Substitutions in a nanobody against a Selenomonas montiformis nucleotidyltransferase

Target, an adenylyltransferase/cytidyltransferase family protein from Selenomonas montiformis: MKISDVVAKHKKYHVGYIAGVFDLFHIGHLNMFKRAKEQCEYLIVGVVPDEDVIASKHTEPFVPFDERIEMVRSCRYVDEAVRIPVGYGDTDVAWRSLHFDVQFSGSDYEHDPVWLRKKEWLEERGSTMVFFPYTQSTSSTKLKKLIAERLI

Starting nanobody, numbered sequentially along the chain: QVQLQESGGGLVQAGGSLRLSCAASGNISNIYRSGWYRQAPGKEREFVASISSSDNTQYADSVKGRFTISRDNAKNTVYLQMNSLKPEDTAVYYCAVRSSIMTRGIRVTEYWGQGTQVTVSS

All structures and changes in binding described here are computed, not measured.

1. Ser50Tyr, in CDR2, is predicted to strengthen binding over the starting design. The serine makes no lasting contact, whereas the tyrosine just reaches target Tyr13 and Gly126. Binder Arg33 also gains a salt bridge to target Asp101 and a hydrogen bond to the Gly126 backbone, so the benefit may be partly indirect. This variant becomes the template, the best design so far, on which further substitutions are made.

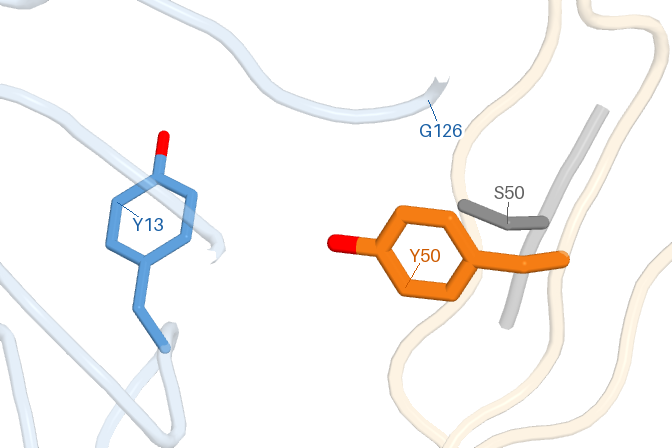
Ser50Tyr beside Tyr13 and Gly126, with the old side chain in gray, the new one in orange and target residues in blue. In every panel, a dashed line is a polar contact in that particular model; only those that persist from model to model count as bonds in the text.

2. Tyr32Thr/Ser54Arg is predicted to leave binding about the same. In CDR1, threonine still lies against target His14 but lacks the tyrosine's packing and hydrogen bond with Asp101. In CDR2, arginine trades the serine's contact with target His10 for a salt bridge to Glu41. A loss and a gain may cancel, although neither substitution is tested alone. The template is unchanged.

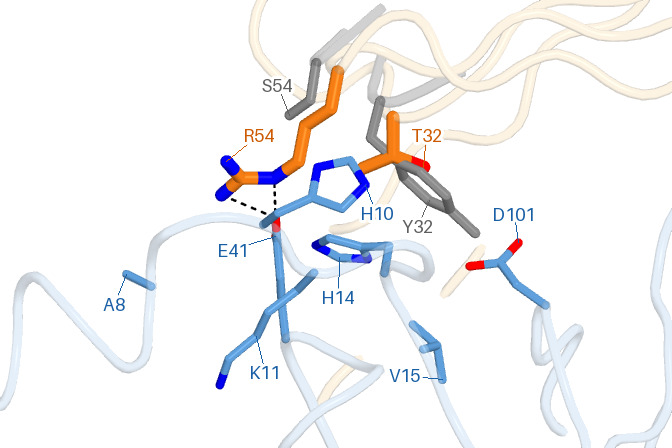
Tyr32Thr/Ser54Arg with target residues including His10, His14, Glu41 and Asp101.

3. Ser100Asp, in CDR3, is predicted to weaken binding greatly and is dropped. Aspartate keeps the serine's hydrogen bond to target His14 and adds packing there, so the local contacts do not explain the result. Elsewhere, binder Tyr37 and Ile106 lose hydrogen bonds to the backbone of target Arg125 and Tyr42, respectively. A negative charge may be unwelcome on a face that includes the target's Asp101.

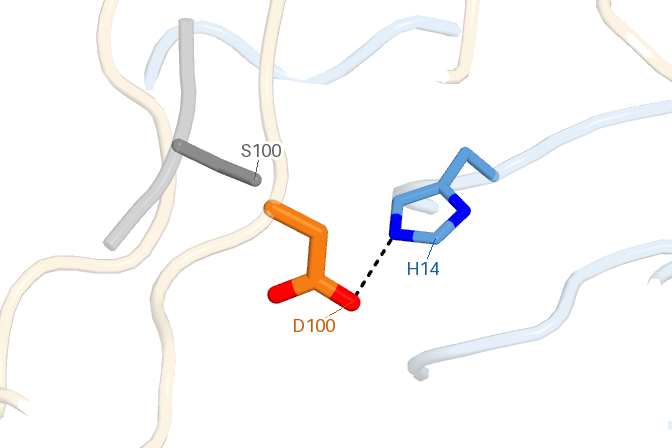
Ser100Asp next to target His14.

4. Arg98Ile, also in CDR3, is predicted to diminish binding sharply. The arginine forms a salt bridge with target Asp101 and a hydrogen bond to the Arg125 backbone, and an isoleucine side chain can make neither. The variant cannot be placed reliably on the target, so its contacts are unknown. Arg98 stays.

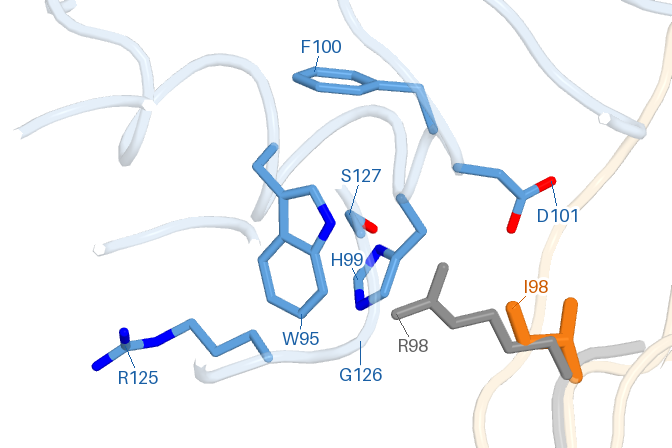
Arg98Ile laid onto the template's pose, near target His99, Asp101 and Arg125.

5. Ser53Arg/Gly105Arg is predicted to boost binding. In CDR2, Arg53 replaces a serine with no stable contact, hydrogen bonding to target His10 and His14 and resting against His10. In CDR3, Gly105 only grazes target Tyr42 and Glu80, while Arg105 lies along Glu80 and forms a salt bridge with it. The long side chains appear to reach polar partners that the short residues miss, although the credit cannot be divided between them. Both enter the template.

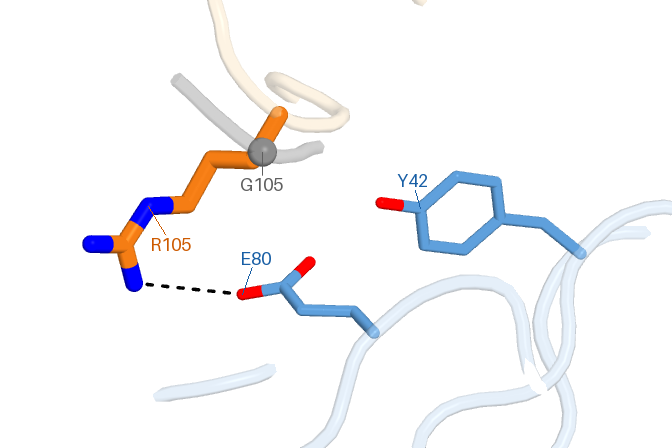
Gly105Arg with target Tyr42 and Glu80.

6. Asn56Leu, in CDR2, is predicted to strengthen binding further and is carried forward. The asparagine touches target Lys12 and hydrogen bonds to its backbone. Leucine gives up that bond but packs against both Lys12 and Tyr13, whose hydrocarbon chain and aromatic ring plausibly suit a nonpolar partner. Nearby, binder Tyr50 settles against target Gly126, and binder Gln58 gains a hydrogen bond to the backbone of target Glu123.

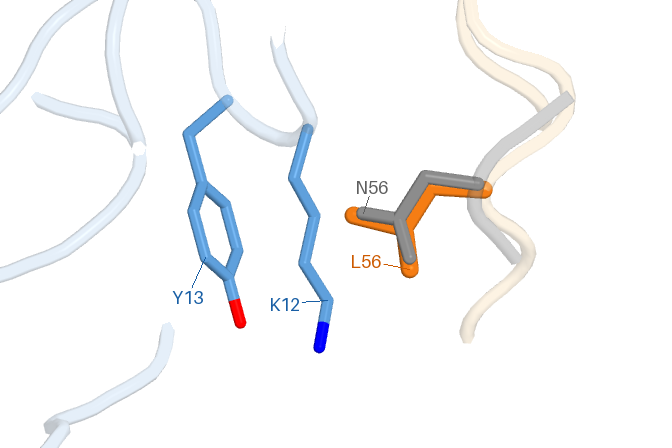
Asn56Leu beside target Lys12 and Tyr13.

7. Tyr32Ser is predicted to diminish binding. Like the tyrosine, serine contacts target His14, and binder Arg53 even gains bonds to target His10 and Glu41. These contacts do not account for the decline, though a small side chain may cover His14 less well than a large ring. The template keeps Tyr32.

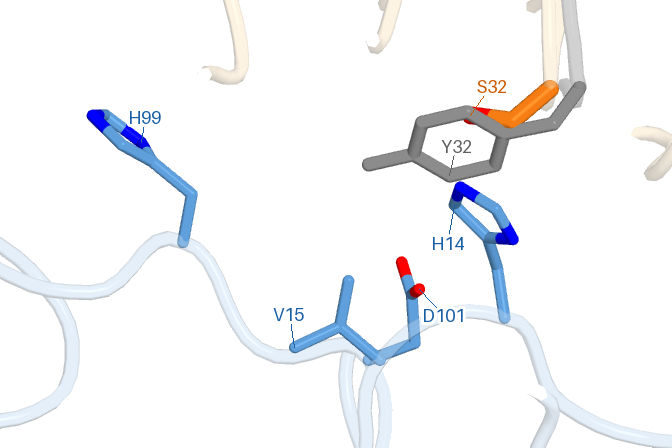
Tyr32Ser with target His14, Val15, His99 and Asp101.

8. With Gln58Met, in CDR2, predicted binding is essentially unchanged. Glutamine hydrogen bonds to the backbone of target Glu123 and Ser127 and lies against Gly126, whereas methionine packs against Thr128 instead. Binder Phe47 and Tyr50 lose their packing on target Glu124 and Gly126, respectively. The new nonpolar contact may roughly offset the losses, and the template retains glutamine.

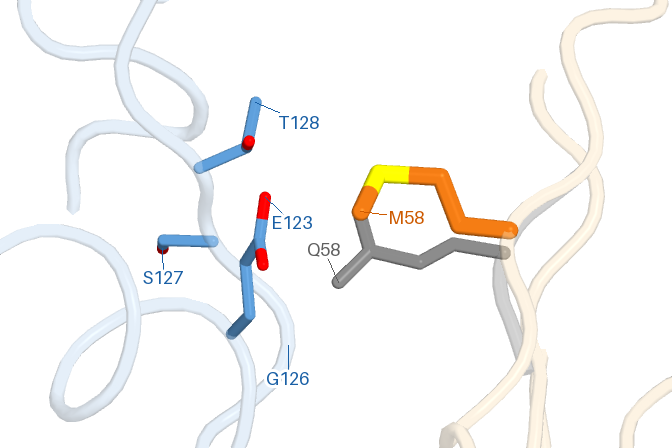
Gln58Met among target Glu123, Gly126, Ser127 and Thr128.

9. Leu56Asp is predicted to weaken binding and is not kept. Aspartate still touches target Lys12, but forms no salt bridge with it and loses the leucine's contact with Tyr13. Binder Ser54 and Gln58 each lose a hydrogen bond to the target backbone. This site seems to favor nonpolar contact over a charge opposite to the lysine's.

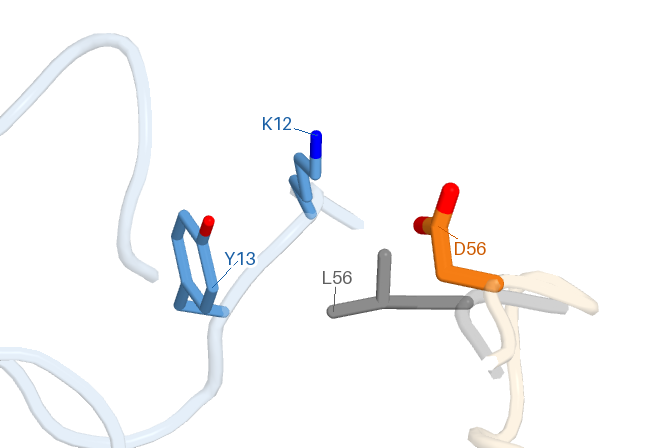
Leu56Asp beside target Lys12 and Tyr13.

10. Leu56Ala is also predicted to diminish binding. Alanine only brushes target Lys12 and does not reach Tyr13, and binder Phe47, Tyr50 and Ser54 each lose a contact. Nonpolar character alone is apparently insufficient without the length to span both target residues. Leucine remains in the template.

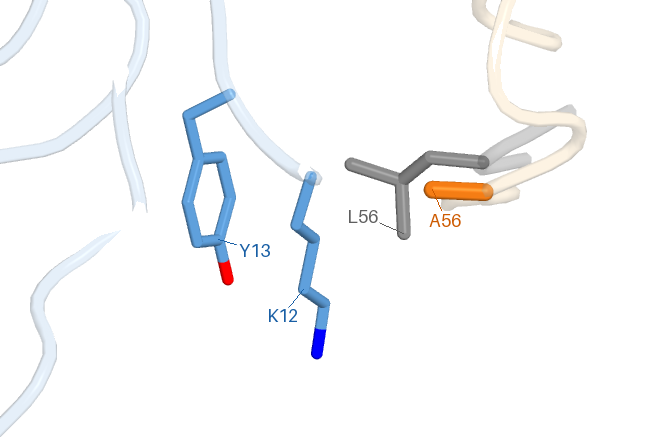
Leu56Ala beside target Lys12 and Tyr13.

11. Val108Gly, in CDR3, is predicted to weaken binding markedly. Valine rests against target His99, while glycine has no side chain and holds no lasting contact. The large effect may reflect both the missing packing and a more flexible CDR3 loop. The variant is set aside.

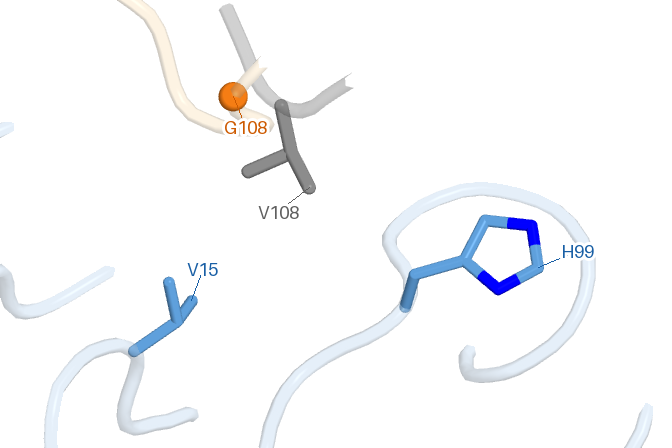
Val108Gly near target Val15 and His99.

12. Tyr32Glu is predicted to diminish binding severely and is discarded. The tyrosine lies against target His14, but no dependable arrangement of the complex emerges with glutamate. Repulsion is a plausible cause, because this position sits close to target Asp101, which the tyrosine contacts in the starting design.

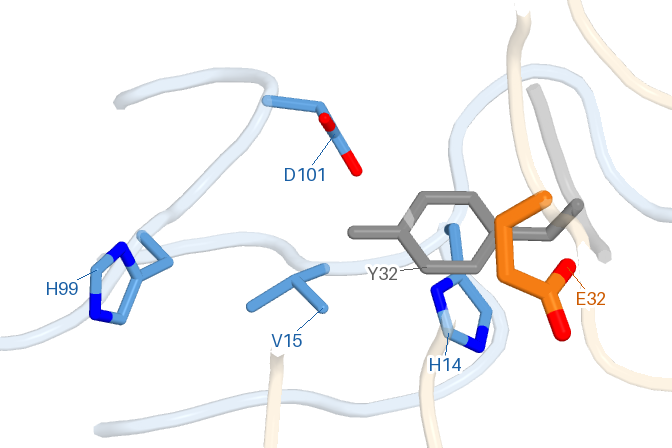
Tyr32Glu with target His14, Val15, His99 and Asp101.

13. Gln58Met/Thr109Ile is predicted to have little effect on binding. Methionine again exchanges the glutamine's hydrogen bonds for packing against target Thr128. At binder position 109, in CDR3, neither threonine nor isoleucine makes a stable contact with the target. Since Gln58Met alone is also neutral, Thr109Ile appears to add little, and neither is adopted.

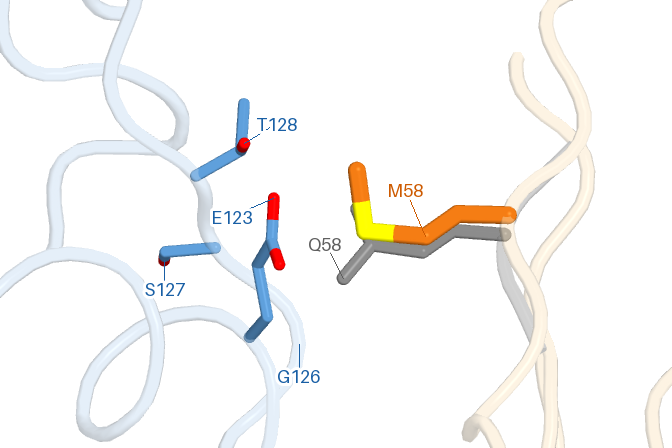
Gln58Met among target Glu123, Gly126, Ser127 and Thr128.

14. Tyr32His is predicted to weaken binding. Histidine packs against target His14 as the tyrosine does, and no other contact changes, leaving the result without a clear structural explanation. The smaller, more polar ring may simply be a poorer packing partner. Tyr32 is again retained.

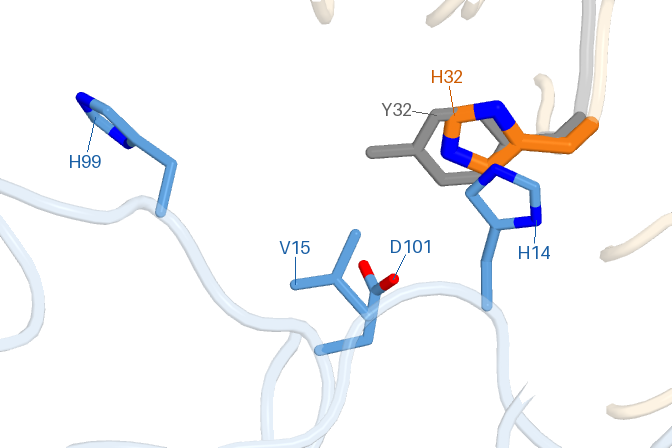
Tyr32His with target His14, Val15, His99 and Asp101.

15. Leu56Pro is predicted to diminish binding greatly, and the variant's position on the target is uncertain. Proline probably cannot reproduce the leucine's reach across target Lys12 and Tyr13, and its constrained backbone may also distort CDR2. The template stays as it is.

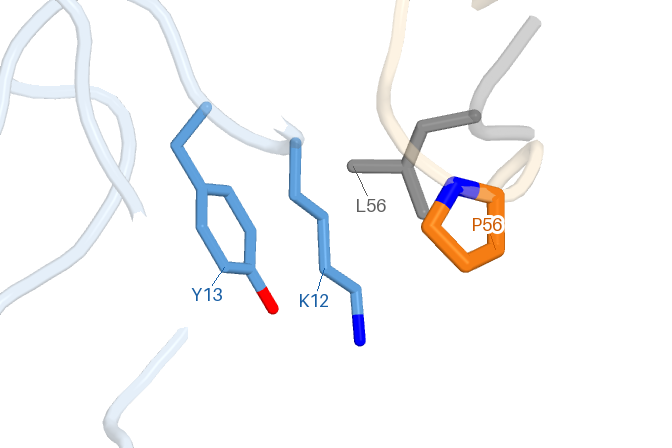
Leu56Pro laid onto the template's pose, beside target Lys12 and Tyr13.

16. Arg33Tyr, in CDR1, is predicted to weaken binding substantially and is not adopted. The arginine makes a salt bridge with target Asp101 and a hydrogen bond to the Gly126 backbone. With tyrosine, no trustworthy model of the complex is obtained. Loss of the charge pair is a likely cause, although the rigid ring may also fit poorly.

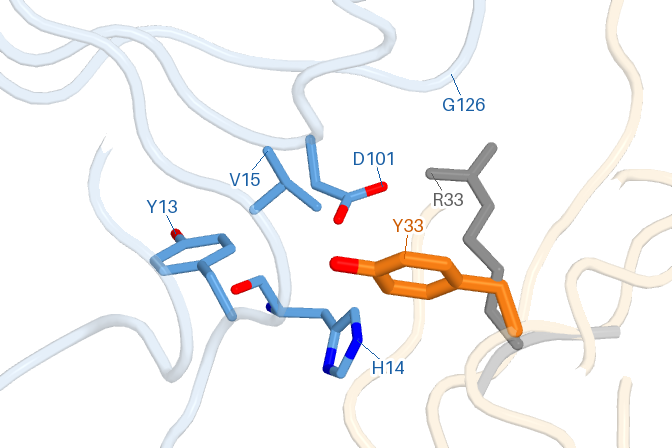
Arg33Tyr laid onto the template's pose, near target His14, Asp101 and Gly126.

17. Arg98Gln is predicted to diminish binding sharply, so the arginine is kept. Glutamine can donate hydrogen bonds but cannot replace the salt bridge to target Asp101, and its contacts cannot be modelled with confidence. That both a polar and a nonpolar replacement fare so poorly suggests that the arginine's positive charge, and perhaps its length, matters here.

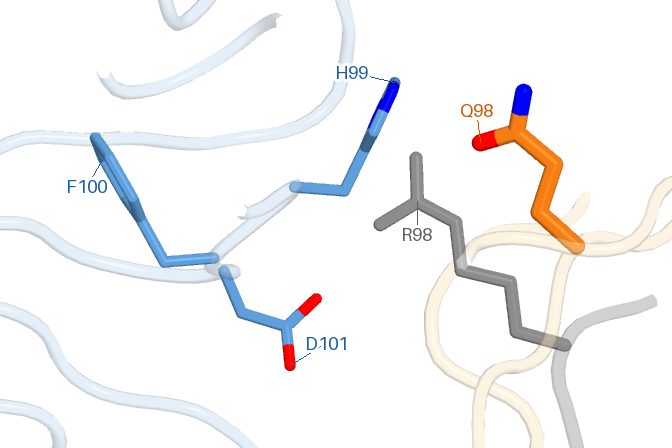
Arg98Gln near target His99, Phe100 and Asp101.

The best design is the template from variant 6, carrying Ser50Tyr/Ser53Arg/Asn56Leu/Gly105Arg. It is predicted to bind far more strongly than the starting nanobody, and its interface is modelled with confidence.

Final sequence: QVQLQESGGGLVQAGGSLRLSCAASGNISNIYRSGWYRQAPGKEREFVAYISRSDLTQYADSVKGRFTISRDNAKNTVYLQMNSLKPEDTAVYYCAVRSSIMTRRIRVTEYWGQGTQVTVSS

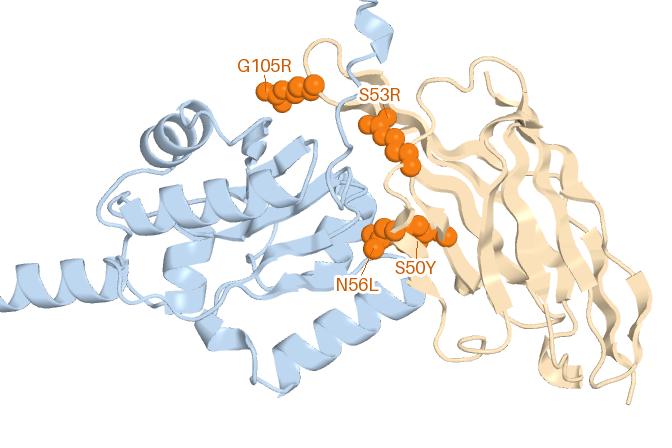
The final complex, with the target in pale blue, the binder in pale orange and the side chains that differ from the start as orange spheres.

Against this largely loop-formed site, the predictions favor positive charge facing target Asp101, supplied by binder Arg33 and Arg98. They also favor a sizeable nonpolar side chain such as leucine at binder position 56, spanning target Lys12 and Tyr13, and valine at 108 against target His99. Target His14 is well served by tyrosine at binder position 32 and a neutral hydrogen bond from Ser100. Tyrosine at 50 is preferred to serine beside target Gly126. Arginines at 53 and 105, reaching target His10 and Glu80, are favored as a pair, even though Arg105 lies near the like charge of target Arg73.

Binder Phe47, against target Glu124 to Gly126, and Met102 and Ile106, against target Tyr42, complete the modelled packing but are untested. Position 58 accepts glutamine or methionine, and 109 threonine or isoleucine. The predictions argue against removing either arginine at Asp101, placing acidic residues at binder positions 32, 56 or 100, using serine or histidine at 32, shrinking the side chains at 56 or 108, and introducing proline at 56.